Q: The target is a bacterial UBP-type domain-containing protein: MTAHPGGLGADPHIRVIRPVPPPAQHACAECVQLGTPWVHLRQCLTCGQVGCCDSSPMRHARAHAAATGHVIVRSIEPGENWRWCYVDEQFV

The starting nanobody, numbered sequentially, is: QVQLVESGGALVQPGGSLRLSCAASGFTLSRAIPRWYRQAPGKEREWVAGMQDIRGSPSYEDSVKGRFTISRDDARNTVYLQMNSLKPEDTAVYYCNVLGRLEYWGQGTQVTVSS

In silico complex, binder last:
Amino acid sequence: MTAHPGGLGADPHIRVIRPVPPPAQHACAECVQLGTPWVHLRQCLTCGQVGCCDSSPMRHARAHAAATGHVIVRSIEPGENWRWCYVDEQFV
Amino acid sequence: QVQLVESGGALVQPGGSLRLSCAASGFTLSRAIPRWYRQAPGKEREWVAGMQDIRGSPSYEDSVKGRFTISRDDARNTVYLQMNSLKPEDTAVYYCNVLGRLEYWGQGTQVTVSS
Repeated sequence: MTAHPGGLGADPHIRVIRPVPPPAQHACAECVQLGTPWVHLRQCLTCGQVGCCDSSPMRHARAHAAATGHVIVRSIEPGENWRWCYVDEQFV
Repeated sequence: QVQLVESGGALVQPGGSLRLSCAASGFTLSRAIPRWYRQAPGKEREWVAGMQDIRGSPSYEDSVKGRFTISRDDARNTVYLQMNSLKPEDTAVYYCNVLGRLEYWGQGTQVTVSS
């Protein structure tokens, strides 16, 4: 019946969250280095790394999660206060 | 197939009101983050309003606070933007944007505020 554990904060992957500082820049550093565009930005909530979202050509935030196991990100876009789990493909 | 269809854009006098609608199909809005953007002629698209999270806590760009209200009707799978005290500076094409794993955009609806 339940396709997903209850509301926000129930996903066990939130255990990888650590205190991270606000991002120094509103940019995907890997996209800047490659000369590729991004749509929106996510910040890794384990280490603070900023990368581009899944609607971006390079999907750097997802690649970071796959490489590190840091599977929880937050939006750093204006007016947003949500977190996302790449393993479970849901807001957490 | 995901679709977002905006409606409600019109020509209105300064001080007037409009309600924009964005009807979603192909996914469930209560599991996503709806937002409104606008693009005035010769300007870049800018964020106007959105839900902060899936619980539906609204947030607004400073120039529209107190005048615009975003809301969501989960039974109708529709998000709204109530726009009051409209000013000529609000003239733009208004776009519905909905975020799940990916972002989906509507085609936009024109709002013109002019005497």

Every structure and effect on binding described here comes from computation, not from measurement.

What does methionine in place of the binder's Leu99 do?

A: Leu99, in CDR3, rests against the target's Trp82. The mutant is a far better predicted binder and becomes the incumbent. Methionine keeps that contact, while the binder's Gln52 gains hydrogen bonds to target Asn81 and Trp82. Binder Arg101 loses its salt bridge to target Glu89, and binder Arg35 nears target Arg42. The flexible methionine may let the interface settle more snugly.

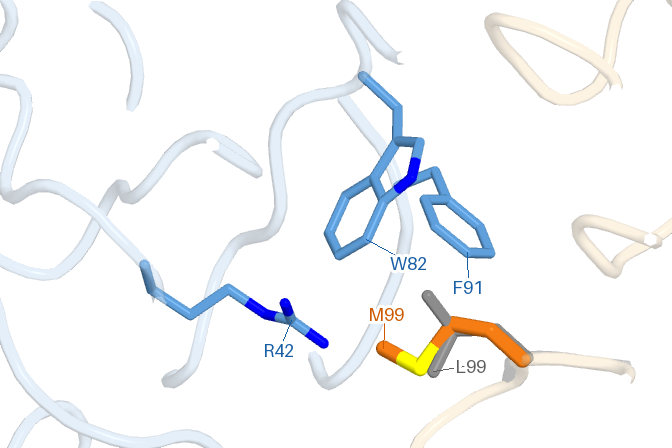
Methionine in place of Leu99 near target Arg42, Trp82 and Phe91, with old side chains gray, new ones orange and target residues blue. Dashes in these pictures mark polar contacts in a single prediction; the description keeps to bonds found in a majority of the models.

Q: And arginine in place of Gln52?

A: This CDR2 glutamine pairs backbone to backbone with target Asn81 and Trp82, and makes another hydrogen bond to Asn81. The score is essentially unchanged, so the incumbent stays. Arginine keeps only the backbone bonds, suggesting that they matter most.

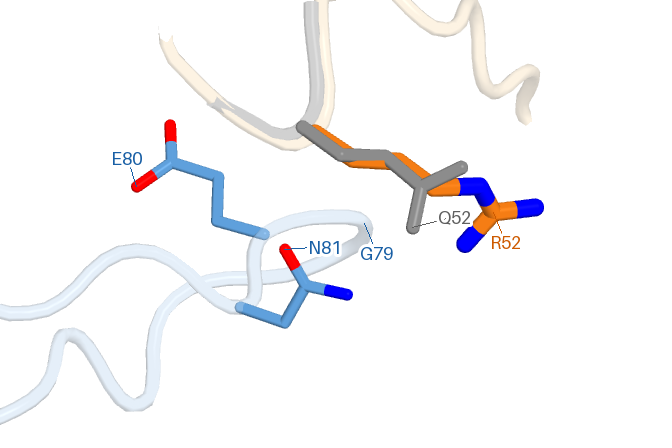
Arginine in place of Gln52, beside target Gly79, Glu80 and Asn81.

Q: What about lysine in place of Arg31, tyrosine in place of Met99 and aspartate in place of Glu103?

A: On the target, Arg31 of CDR1 grazes Phe91 and Met99 touches Trp82. Glu103 of CDR3 hydrogen-bonds to His40 and Ser55 and forms a salt bridge with Arg42. This mutant is superior by the score, and all three changes carry forward. Lys31 remains peripheral, but Tyr99 spans the target's aromatic Trp82, Trp84 and Phe91. Asp103 gives up the salt bridge, adding a hydrogen bond to target Ser55 and contact with Val39. Either improved fit could help, but the credit cannot be divided.

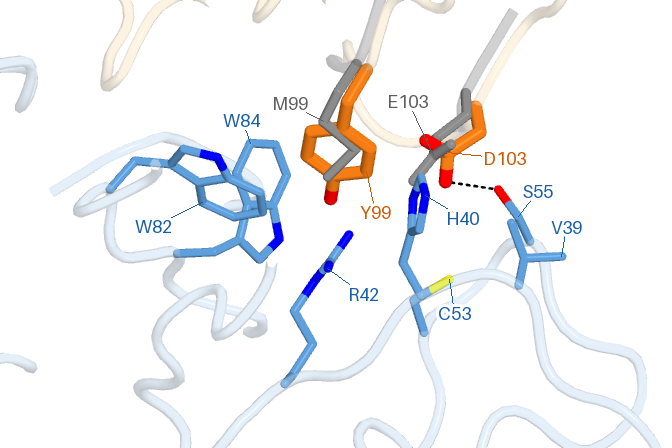
Tyrosine in place of Met99 and aspartate in place of Glu103, with target His40, Arg42, Ser55, Trp82 and Trp84.

Q: How does isoleucine in place of Gln52 fare?

A: Gln52 hydrogen-bonds to target Asn81 in the incumbent. The mutant is a much poorer predicted binder, with no reliable placement on the target. A wholly nonpolar side chain may suit this polar loop badly, though that is only an inference.

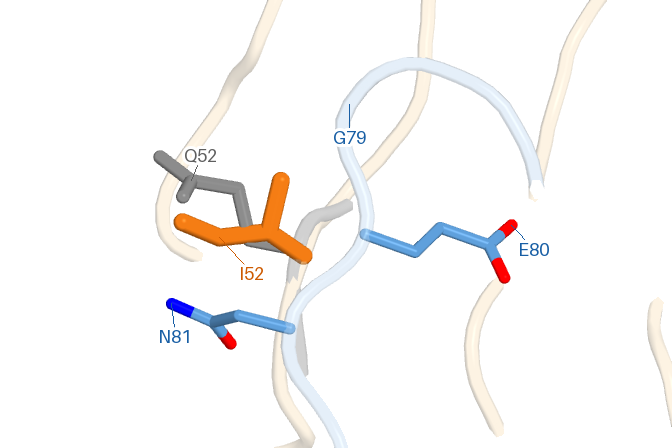
Isoleucine in place of Gln52, laid onto the earlier pose near target Gly79, Glu80 and Asn81.

Q: What follows from tyrosine in place of Arg101?

A: Arg101, in CDR3, lies against target Trp84. By the score, the mutant is markedly inferior. Tyrosine meets target Arg62 and Glu89 instead, and binder Gln52 loses a hydrogen bond to Asn81. The new contacts apparently cannot replace arginine's fit against the tryptophan, whose ring suits a cation.

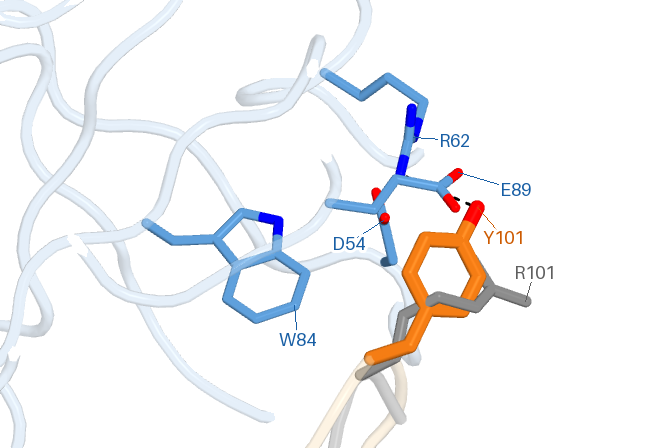
Tyrosine in place of Arg101, among target Asp54, Arg62, Trp84 and Glu89.

Q: Take glutamate in place of Gln52, aspartate in place of Arg55 and serine in place of Asp103.

A: Gln52 bonds to target Asn81, Arg55 of CDR2 touches target Pro5, and Asp103 bonds to target His40 and Ser55. The result is a far poorer predicted binder whose position is uncertain. Added negative charge near target Glu80 could hurt, as could losing aspartate's bonds, but no change is isolated.

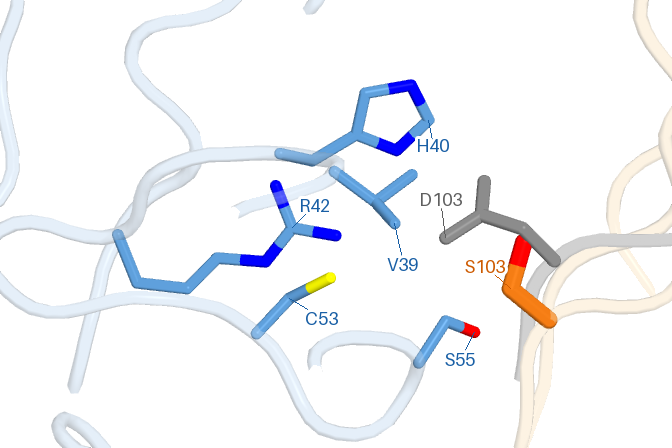
Serine in place of Asp103, with target Val39, His40, Arg42 and Ser55.

Q: And threonine in place of Ser57?

A: Ser57, in CDR2, has no lasting contact with the target. The mutant scores about level with the incumbent, which remains. Threonine also stays clear, and a lost hydrogen bond between binder Gln52 and target Asn81 seems to cost little.

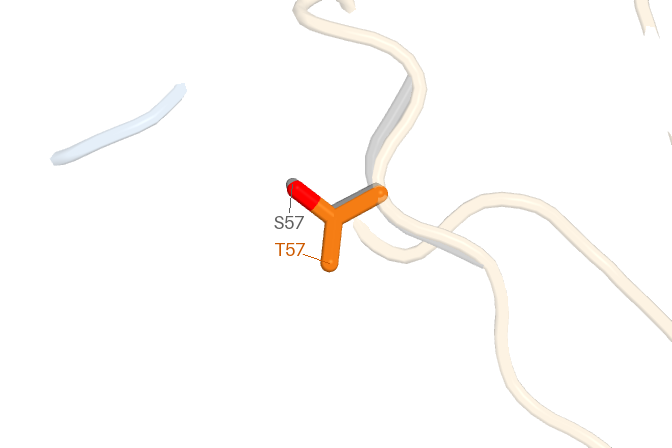
Threonine in place of Ser57, with no target residue close enough to draw.

Q: What of methionine in place of Lys31, asparagine in place of Arg101 and threonine in place of Asp103?

A: Lys31 brushes target Phe91, Arg101 covers target Trp84, and Asp103 holds target His40 and Ser55. This combination is greatly inferior by the score and yields no trustworthy complex. Altering two CDR3 anchors together is a plausible cause, although the methionine cannot be excluded.

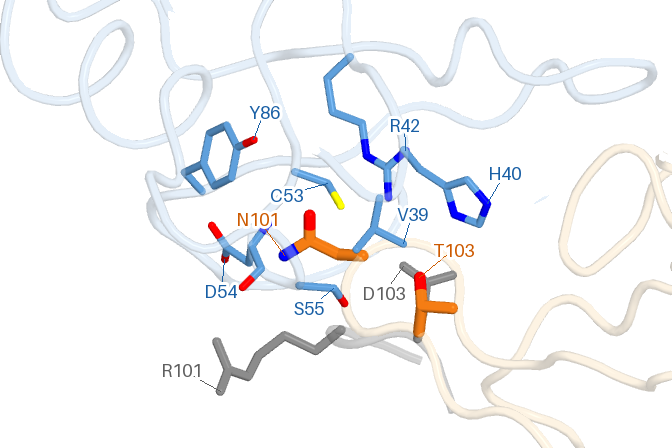
Asparagine in place of Arg101 and threonine in place of Asp103, laid onto the earlier pose near target His40, Asp54 and Ser55.

Q: Does isoleucine in place of Leu102 matter?

A: Leu102, in CDR3, leans on target Asp54. Predicted binding is comparable, and leucine stays. Isoleucine makes the same contact, so either shape seems to fit.

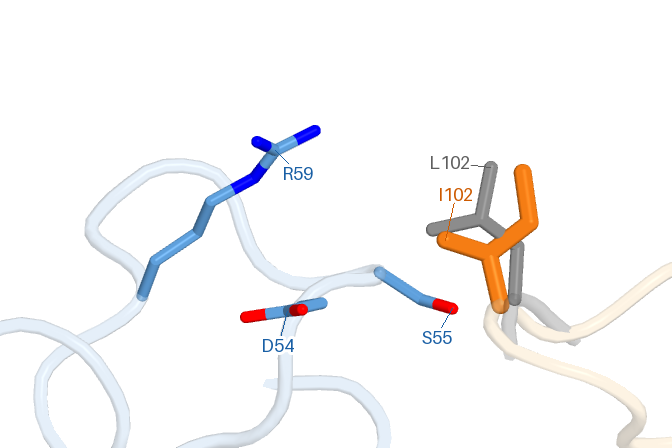
Isoleucine in place of Leu102, beside target Asp54, Ser55 and Arg59.

Q: What happens with leucine in place of Gly100?

A: This CDR3 glycine makes no consistent target contact. The mutant is a better predicted binder and takes over as incumbent. Leucine only skims target Phe91, which hardly explains the gain; it might also restrain the loop.

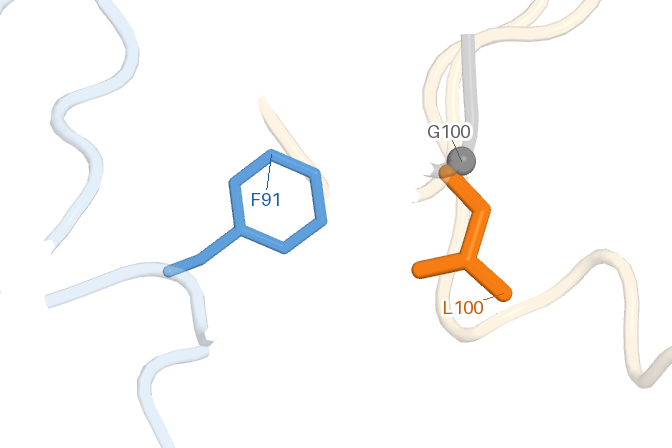
Leucine in place of Gly100, near target Phe91.

Q: Consider tryptophan in place of Ile33, leucine in place of Arg35 and asparagine in place of Asp53.

A: In CDR1, Ile33 nestles against target Trp82 and Phe91, while Arg35 forms a salt bridge with Glu80 despite nearby Arg42. Asp53 of CDR2 lightly touches target Asn81 and Trp82. The mutant is far inferior by the score, with no dependable binding arrangement. Tryptophan may crowd the aromatic patch and leucine cannot form the salt bridge, but the individual effects are unknown.

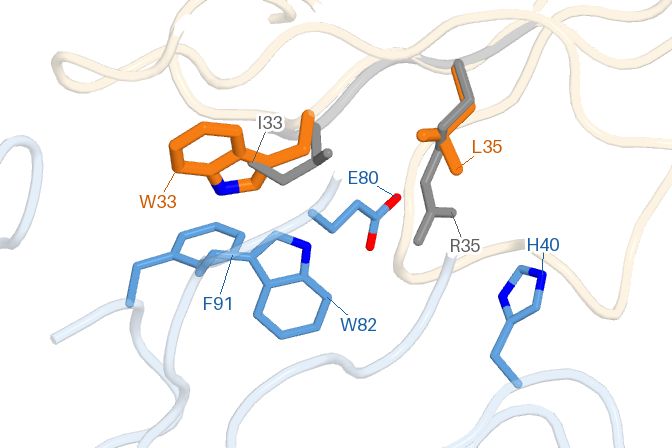
Tryptophan in place of Ile33 and leucine in place of Arg35, laid onto the earlier pose near target Glu80, Trp82 and Phe91.

Q: And phenylalanine in place of Asp53, alone?

A: Asp53 sits at the fringe of target Asn81 and Trp82. A much poorer predicted binder results. The ring reaches target Leu8 and Phe91, but binder Gln52 trades its bonds with Asn81 for one to Gly79, and binder Ile54 leaves target Gly6. The bulk probably pushes CDR2 out of position.

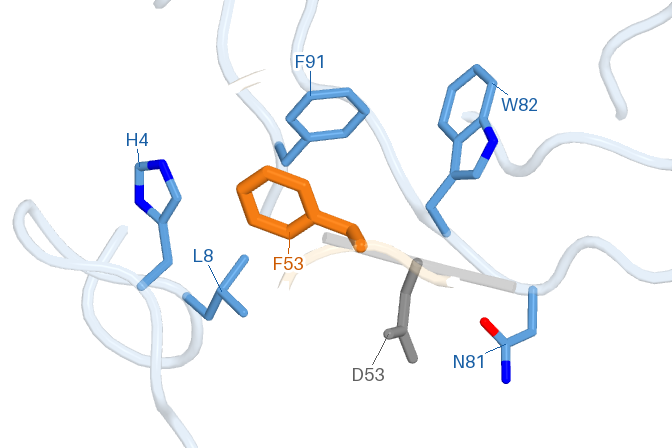
Phenylalanine in place of Asp53, among target Leu8, Asn81, Trp82 and Phe91.

Q: How about tryptophan in place of Tyr99?

A: Tyr99 contacts target Trp82, Trp84 and Phe91. The mutant is superior by the score, making it the new incumbent. Tryptophan meets the same partners, and its broader ring likely covers them more fully.

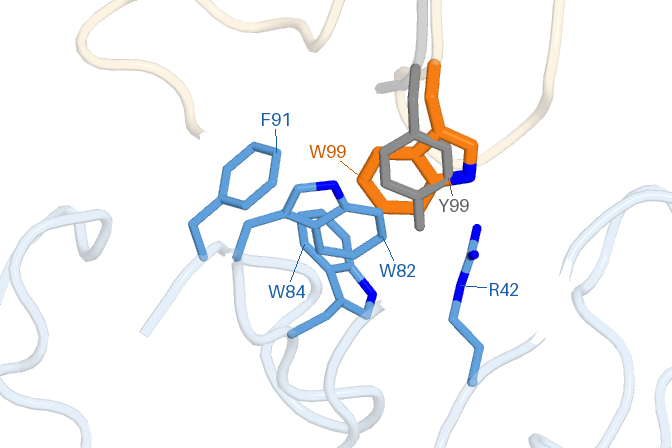
Tryptophan in place of Tyr99, with target Arg42, Trp82, Trp84 and Phe91.

Q: What does lysine in place of Ile54 do?

A: Ile54, in CDR2, rests on target Phe91. The score hardly moves, so isoleucine is retained. Lysine preserves the contact, presumably through its hydrocarbon stem.

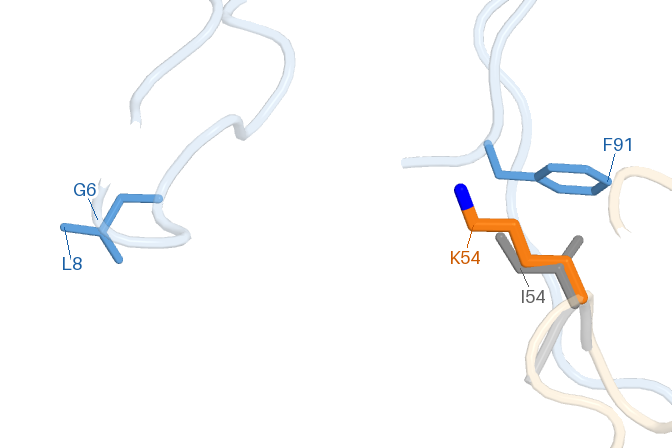
Lysine in place of Ile54, near target Gly6, Leu8 and Phe91.

Q: What about serine in place of Asp53, leucine in place of Arg55 and serine in place of Asp103?

A: Asp53 now touches target Gly6, Arg55 meets target Pro5, and Asp103 bonds to target His40 and Ser55. The mutant is a far poorer predicted binder and cannot be placed with confidence. Every combination removing Asp103 fares badly, hinting that it matters, but other changes always accompany its loss.

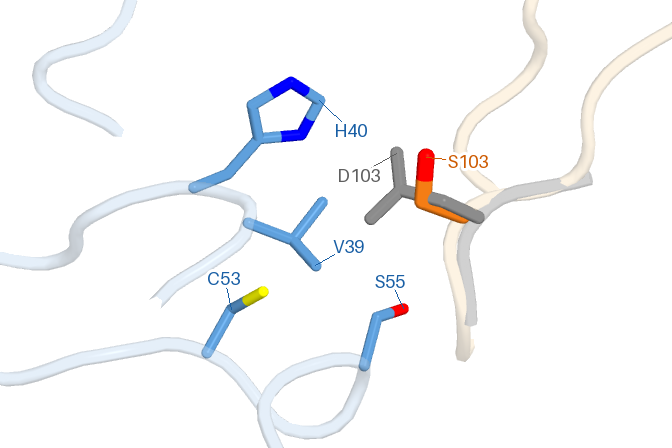
Serine in place of Asp103, laid onto the earlier pose near target Val39, His40 and Ser55.

Q: And threonine in place of Gln52?

A: Gln52 has its backbone pairing with target Asn81 and Trp82, plus the extra bond to Asn81. The two designs score alike, and the incumbent stands. Threonine keeps the pairing, while binder Asp53 gains contact with target Trp82 and binder Arg55 leaves Pro5. Since threonine is branched like isoleucine, polarity may be what separates their outcomes.

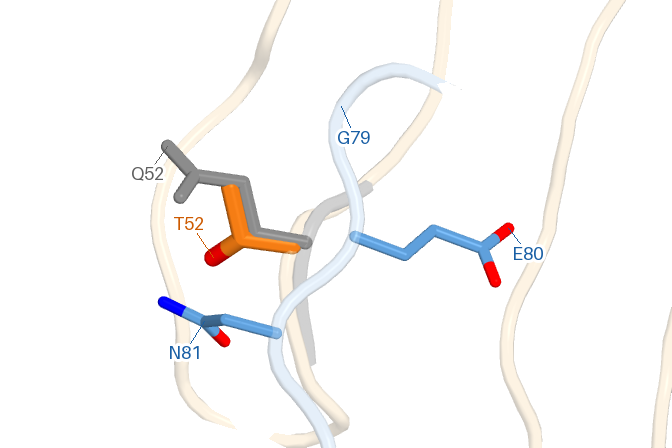
Threonine in place of Gln52, beside target Gly79, Glu80 and Asn81.

Q: Which design is best overall?

A: The one carrying Lys31, Trp99, Leu100 and Asp103, a far better predicted binder than the start, with a confidently modelled interface: QVQLVESGGALVQPGGSLRLSCAASGFTLSKAIPRWYRQAPGKEREWVAGMQDIRGSPSYEDSVKGRFTISRDDARNTVYLQMNSLKPEDTAVYYCNVWLRLDYWGQGTQVTVSS

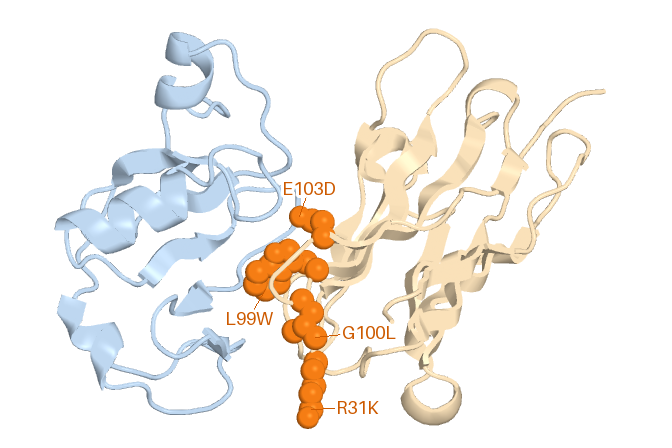
The final complex, with the target pale blue, the binder pale orange and side chains differing from the start as orange spheres.

Q: What does this target want from a binder?

A: The predictions favor a large aromatic at binder position 99, best of all tryptophan, against target Trp82, Trp84 and Phe91, flanked by Ile33, Leu100 and Arg101. They favor a polar residue at 52, such as glutamine, arginine or threonine, with its backbone paired to target Asn81 and Trp82. Binder Asp103 at target His40 and Ser55, and binder Arg35 at target Glu80, look worth keeping, though neither is tested alone. The binder's framework adds Trp47 against target Pro78 and Gly79, and Tyr37 bonded to His40.

Binder positions 54, 57 and 102 tolerate the changes tried. The predictions argue against isoleucine at 52, phenylalanine at 53 and tyrosine at 101, and against new contacts that displace the backbone pairing.